Designing a minibinder against an unannotated Actinomycetes protein

The target is an unannotated protein from an Actinomycetes bacterium, possibly a single domain of it: MIGAQFADANLSSSYFFMADLTGASLVRSNLSNANLQQTLLSGADLTGANLSGSYAYGSDLSAATLRSVNLANANMQNVNFSQADMTGANTSGAYFFGSTWMNTTCPNGVAISTECPV

The starting minibinder: SEAERMRRAFEDALARYAAELAAEGEPDAIPPPAPPPRDGGRLLVAFYDPEERTAYVFLYDEDGSVRARKSEDVERSDIAEMILEALKQ

Modelled complex:
């Protein structure tokens, strides 16, 4: 199995700690207010997922597909966004302090190697 | 109950991890929050303890019942399959 399939799952307020969801499909999943601390999500597909109000301190979202994801008011401190695609993401009120950006496609669709304009 | 014992093991491992972060001089690290209380919704709690190489998955159903799985001698990457199995039940 290339990756776990959680498409359309309702995982709101769920708690993940040290979980490895590398390559998982979370397309259109509801992760609002979820705790994703230290969760490995490298290469995961979160297209259209709702991560509003989530807490993802220290998680790895490298190479993740975050197209049209809702990150409103999410705590994304110390997150690895290297090579992630965040095209169309809603970052209103989100916190990104300490996060890593390397060849990241920003919400405006531009790829850069510095902090995305949010 | 077994679910209660597993919940305590999760809470103890989380406290140990937070203490290790504090001891390593991570003053700006935000400590992990406690598991959210049940409030009538379906809730998944998944945790991997690398020191014990043990994965825990708890699923709180809407009626307040809890299903719990523990798998020893597993790798961190094995937890995703455990989560999927829990959600399919």

Every structure and outcome here is computed, and none has been measured.

Assuming P36E/P50I were built, would it be expected to outbind the starting design? Both are binder loop positions: Pro36 grazes target Ser13, and Pro50 rests on target Met18. Most likely yes, by a wide margin, and it becomes the baseline. Ile50 stays on Met18, while Glu36 finds no lasting partner. The binder's Asp28 and Ala29 gain backbone hydrogen bonds to target Tyr55 and Gln37, though its first helix loses contacts. The long loop may settle better, but neither substitution can be credited alone.

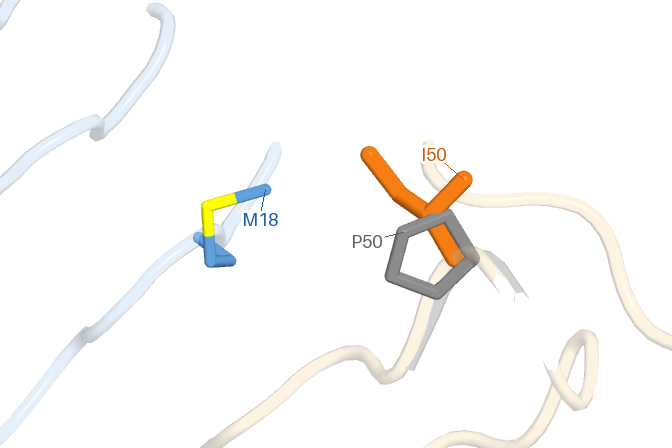
P50I beside target Met18, with the old side chain gray, the new one orange and the target blue. The close-ups each come from a single predicted structure, whose polar contacts are dashed; a bond that most other predictions lack is treated as absent in the text.

What does Y17R/I30A/P32L/E62K do to binding? The binder's helical Tyr17 lies against target Phe17. In its loops, Ile30 brushes target Gln37, Pro32 meets target Tyr15 and Asn35, and Glu62 has no stable contact. Predicted binding strengthens, and this mutant becomes the baseline. Arg17 stays on Phe17. Leu32 keeps a backbone hydrogen bond to Tyr15 and leans on target Tyr55, and both it and Ala30 bond to Gln37 through their backbones. Replacing proline frees a backbone NH, which may help.

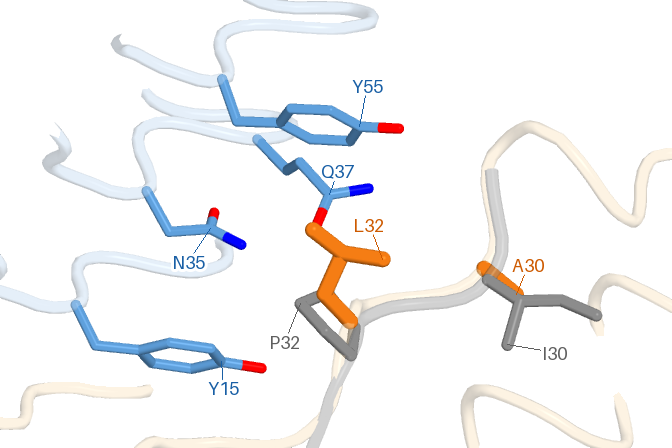
P32L and I30A with target Tyr15, Asn35, Gln37 and Tyr55.

Does L14F/D28N/P31R/L87F compromise binding? The binder's Leu14, Asp28 and Pro31 together cover target Tyr15, Phe17 and Tyr57, while Leu87, in its second helix, meets target Phe6 and Leu11. Yes, severely, by prediction. Phe87 leaves Phe6, Phe14 leaves Tyr15, and Arg31 bonds to Tyr15 as binder Leu32 loses its hydrogen bonds. Both loop and helices seem to fit less well.

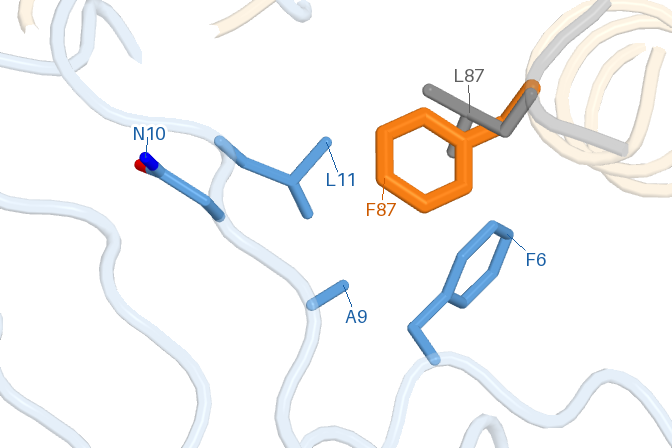
L87F with target Phe6, Ala9, Asn10 and Leu11.

Would E4R/L84A, if built, beat the baseline? In the binder's helices, Glu4 has no steady partner and Leu84 touches target Ala4 and Phe6. The prediction is yes, and both substitutions are carried forward. Arg4 stays free and Ala84 keeps Phe6, while binder Leu44 and Ile79 gain target Leu11 and Asp20, respectively. Perhaps the smaller side chain lets the helix sit closer.

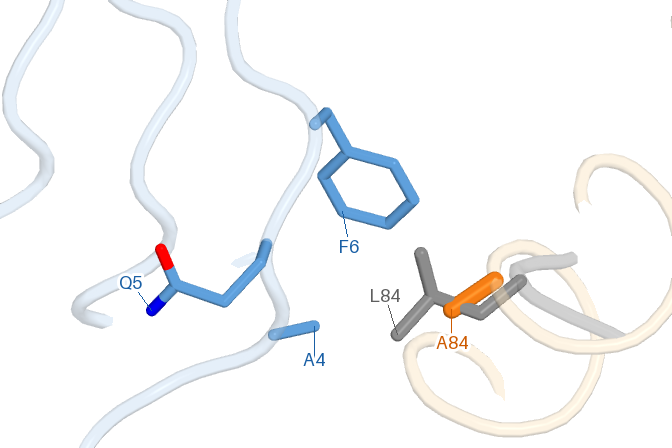
L84A with target Ala4, Gln5 and Phe6.

What does L44Y/V45W/F47R/A84L do? The binder's first strand pairs with a target strand, setting Leu44 on target Leu11 and Phe16, Val45 on target Tyr15, and Phe47 on target Phe17 and Met18; helical Ala84 meets target Phe6. Modelled binding weakens sharply, and no reliable arrangement emerges. Bulky rings and a new charge may be too much for this close, nonpolar seam.

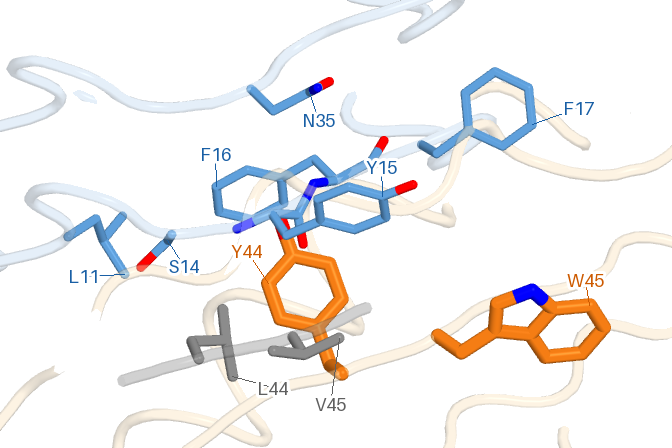
L44Y and V45W laid onto the earlier design's pose, with target Leu11, Ser14, Tyr15, Phe16, Phe17 and Asn35.

Does I50P/D61N compromise binding? Binder Ile50 touches target Met18, while Asp61, on the second strand, makes no lasting contact. No, it is predicted to match the baseline, which stays. Proline also reaches Met18, suggesting that the earlier gain owed more to P36E than to P50I.

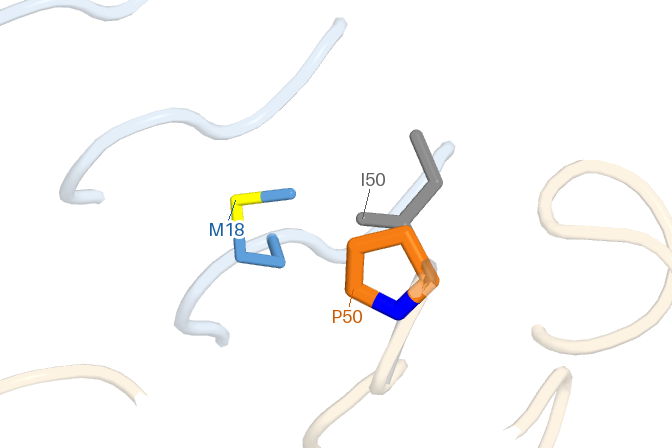
I50P beside target Met18.

Would F10M/I50P outbind the baseline? Here that same reversion beside target Met18 joins a change to binder Phe10, which skims target Tyr15 from the first helix. Probably not; it is expected to fall short. Met10 has no steady contact, binder Leu14 and Leu32 lose Tyr15, and binder Pro31 loses target Phe17. Since I50P seemed harmless, the ring may be what braces helix and loop.

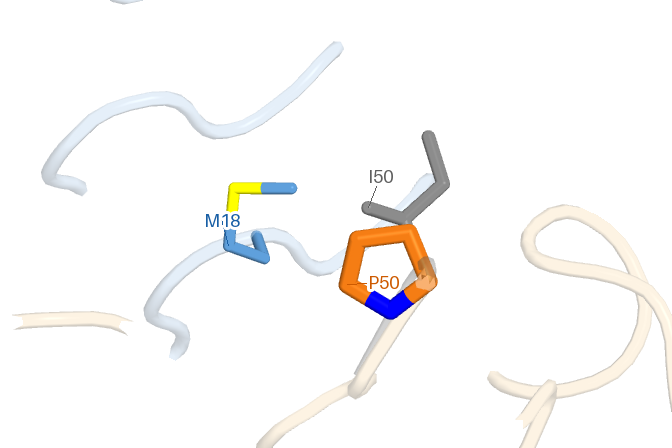
I50P with target Met18.

What does D28E/A34V/L43M/I79T do to binding? The binder's loop residues Asp28 and Ala34 touch target Tyr57 and Tyr15, Leu43 grazes target Ser13 and Ser14, and helical Ile79 covers target Ala19 and Asp20. Computed binding drops steeply. The first three positions keep their partners, and Thr79 hydrogen-bonds to the Asp20 backbone, but binder Pro35, Leu44 and Phe47 each lose a contact. The polar bond apparently cannot repay the lost packing.

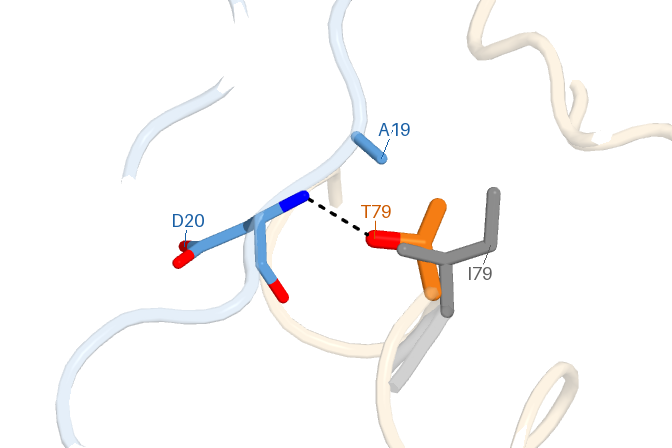
I79T with target Ala19 and Asp20.

Does P33G/P35A/L44V/I83A compromise binding? Both binder prolines lie by target Tyr15, Pro33 only lightly, while Leu44 and helical Ile83 share target Phe16 and reach target Leu11 and Phe6, respectively. Yes, the predicted loss is large, with no dependable placement. Smaller side chains may hollow out the hydrophobic contact, and removing prolines may slacken the loop.

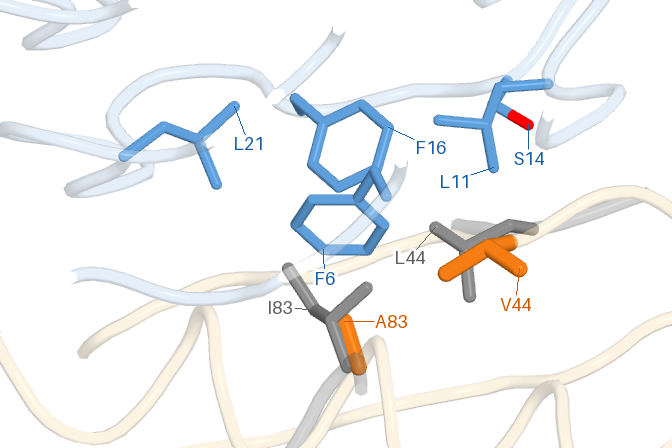
L44V and I83A with target Phe6, Leu11, Ser14, Phe16 and Leu21.

If I50P/S71E were made, would it beat the baseline? Binder Ile50 sits on target Met18, and Ser71, on the third strand, has no regular partner. Probably not; they are predicted to be even. Pro50 keeps Met18 and Glu71 stays unengaged, which presumably leaves the interface as it was.

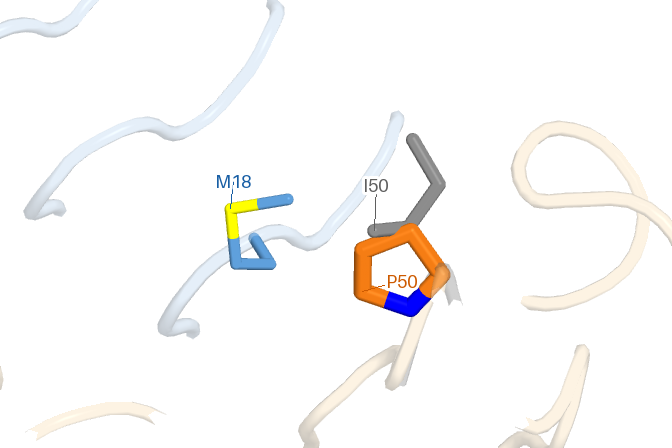
I50P next to target Met18.

What does A30S/P31F/I50P/R76I do? The binder's Ala30, Pro31 and Ile50 meet target Gln37, Phe17 and Met18 in turn. Its second-helix Arg76 hydrogen-bonds to the backbone of target Met18 and Gln38 and lies across target Met18, Asp20 and Leu40. Predicted binding weakens greatly, leaving the complex uncertain. Isoleucine's side chain cannot make those bonds, so R76I is a suspect, although the loop substitutions could contribute.

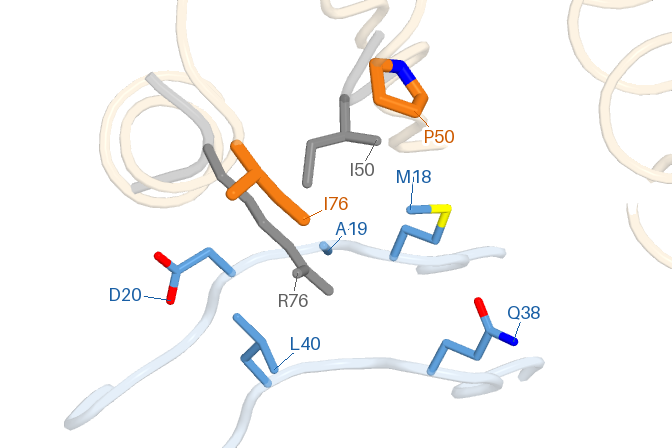
R76I and I50P with target Met18, Ala19, Asp20, Gln38 and Leu40.

Does D12E/R42P compromise binding? The binder's helical Asp12 has no stable contact, and its loop residue Arg42 just reaches target Ser12. No, the model puts it level with the baseline. Pro42 brushes target Asn10 and Ser12, and binder Leu43 settles on target Ser13, changes probably too peripheral to matter.

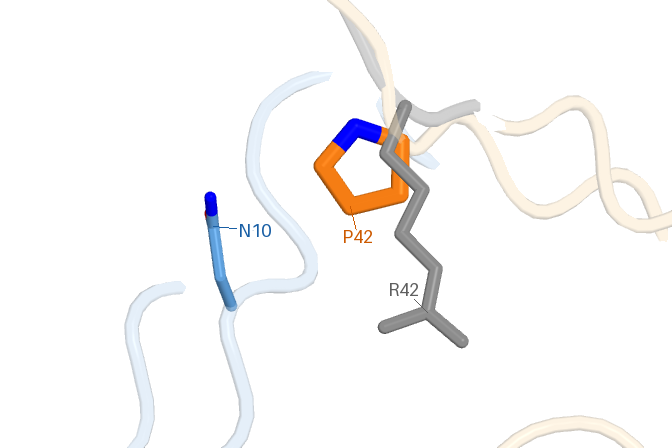
R42P beside target Asn10.

Would A22E/I50P bind better than the baseline? Binder Ala22, in the first helix, holds nothing on the target, while Ile50 touches target Met18. Probably not; expect a tie. Glu22 gains no partner, and proline again seems to serve Met18 equally well.

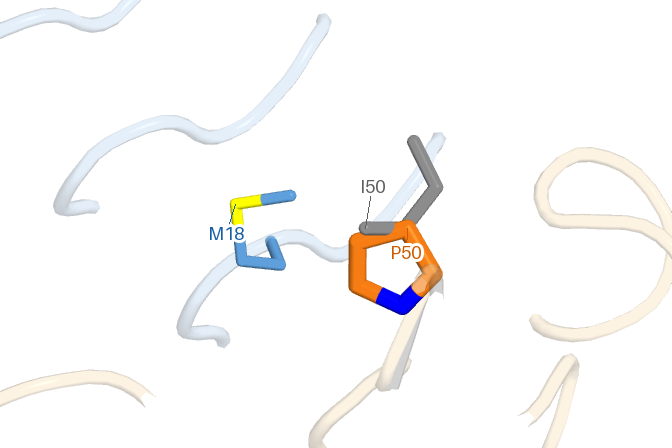
I50P and target Met18.

What does F47L/L87V do to binding? Binder Phe47 spans target Phe17 and Met18, and Leu87 spans target Phe6 and Leu11. It weakens predicted binding. Leu47 retains only Phe17, and Val87 merely skims target Ala9 and Leu11. Both remain hydrophobic, so lost reach is the likely problem.

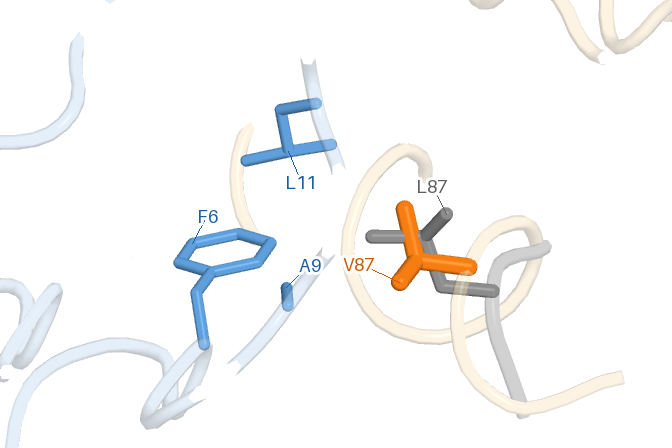
L87V with target Phe6, Ala9 and Leu11.

Does F10V/D28T/A46I/F47Q compromise binding? Binder Phe10 grazes target Tyr15, and Asp28 touches target Tyr57. On the binder's strand, Ala46 pairs backbone to backbone with target Tyr15 and Phe17, and Phe47 covers target Phe17 and Met18. Yes, heavily in the model, which finds no trustworthy fit. Crowding at position 46 or polarity at 47 could disturb the pairing.

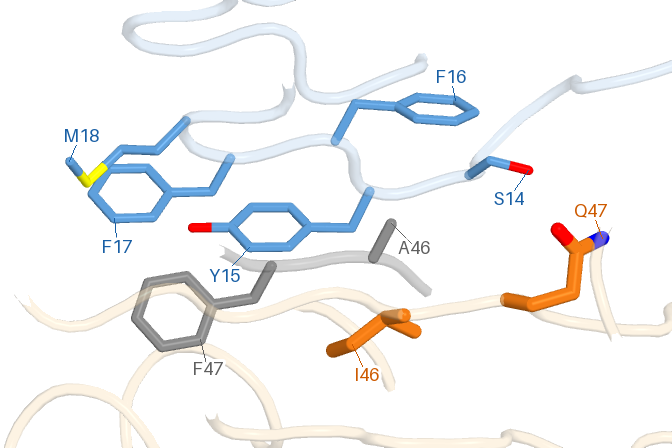
A46I and F47Q with target Ser14, Tyr15, Phe16, Phe17 and Met18.

Assuming F10W/F47Q were built, would it beat the baseline? It replaces those same binder rings, one near target Tyr15 and one on target Phe17 and Met18. Probably not; it is predicted to fall far short, with no convincing placement. Every mutant replacing Phe47 has suffered, hinting that its ring matters, though none changes it alone.

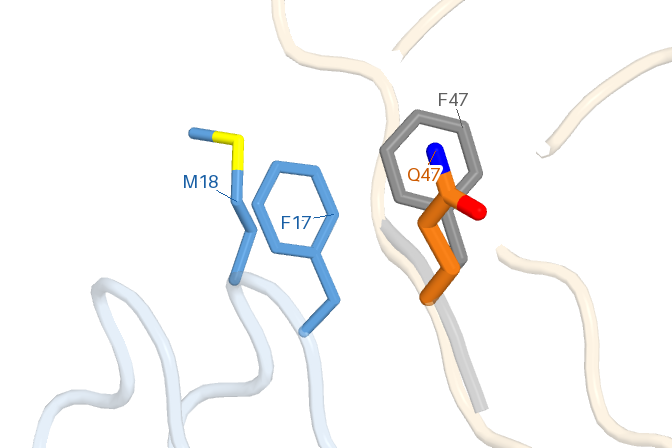
F47Q with target Phe17 and Met18.

What does A30M/E81A do? Binder Ala30 bonds through its backbone to target Gln37, and helical Glu81 brushes target Ala4. Nothing notable; predicted binding holds steady, although Ala81 has no lasting contact and binder Tyr48 loses its backbone bond to target Phe17. Met30 keeps the Gln37 bond, plausibly because that bond needs no particular side chain.

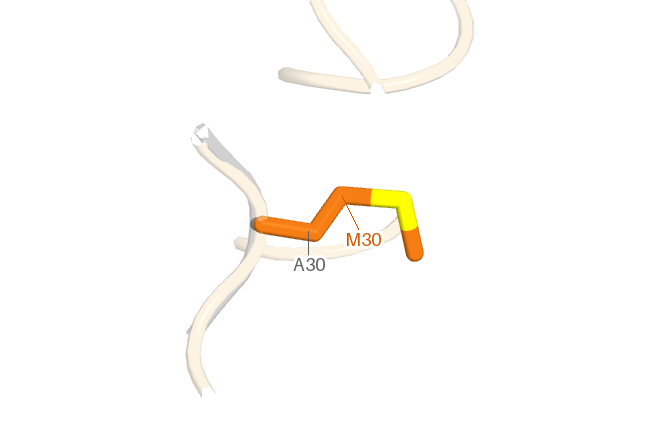
A30M, with no target residue close enough to be drawn.

The best design overall combines E4R/Y17R/I30A/P32L/P36E/P50I/E62K/L84A and is predicted to bind far better than the start: SEARRMRRAFEDALARRAAELAAEGEPDAAPLPAPEPRDGGRLLVAFYDIEERTAYVFLYDKDGSVRARKSEDVERSDIAEMIAEALKQ

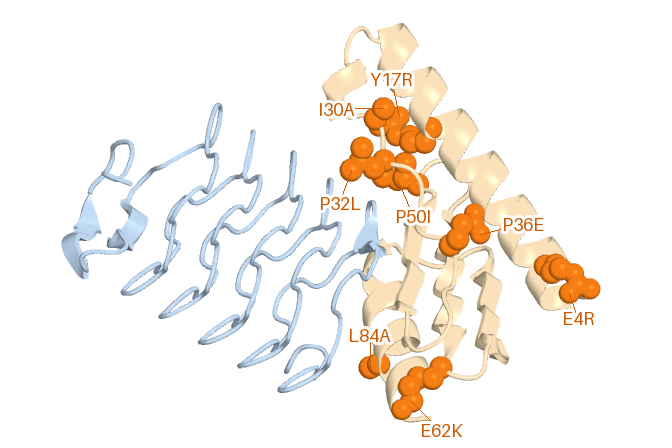
The whole final complex, target pale blue and binder pale orange, with side chains that differ from the start as orange spheres.

So what does this target want? The predictions favor a binder strand whose Leu44, Ala46 and Tyr48 pair with the backbone of target Tyr15 and Phe17. Nonpolar side chains suit this seam: Leu44 against target Leu11 and Phe16, Val45 against target Tyr15, and an aromatic Phe47 over target Phe17 and Met18. Either isoleucine or proline serves at binder position 50.

On the binder's second helix, they favor Arg76 for bonding to the target backbone, hydrophobic Ile79 by target Ala19, and Ile83, a small Ala84 and Leu87 around target Phe6. The binder's long loop does best offering backbone hydrogen bonds from positions 30 and 32 to target Gln37 and Tyr15, probably braced by binder Phe10 and Leu14.

The predictions argue against crowding the paired strand, making binder positions 47 or 79 polar, resizing Leu87, trimming Ile83, or removing Arg76 or Phe10. Because the substitutions came in groups, each of these preferences remains an inference.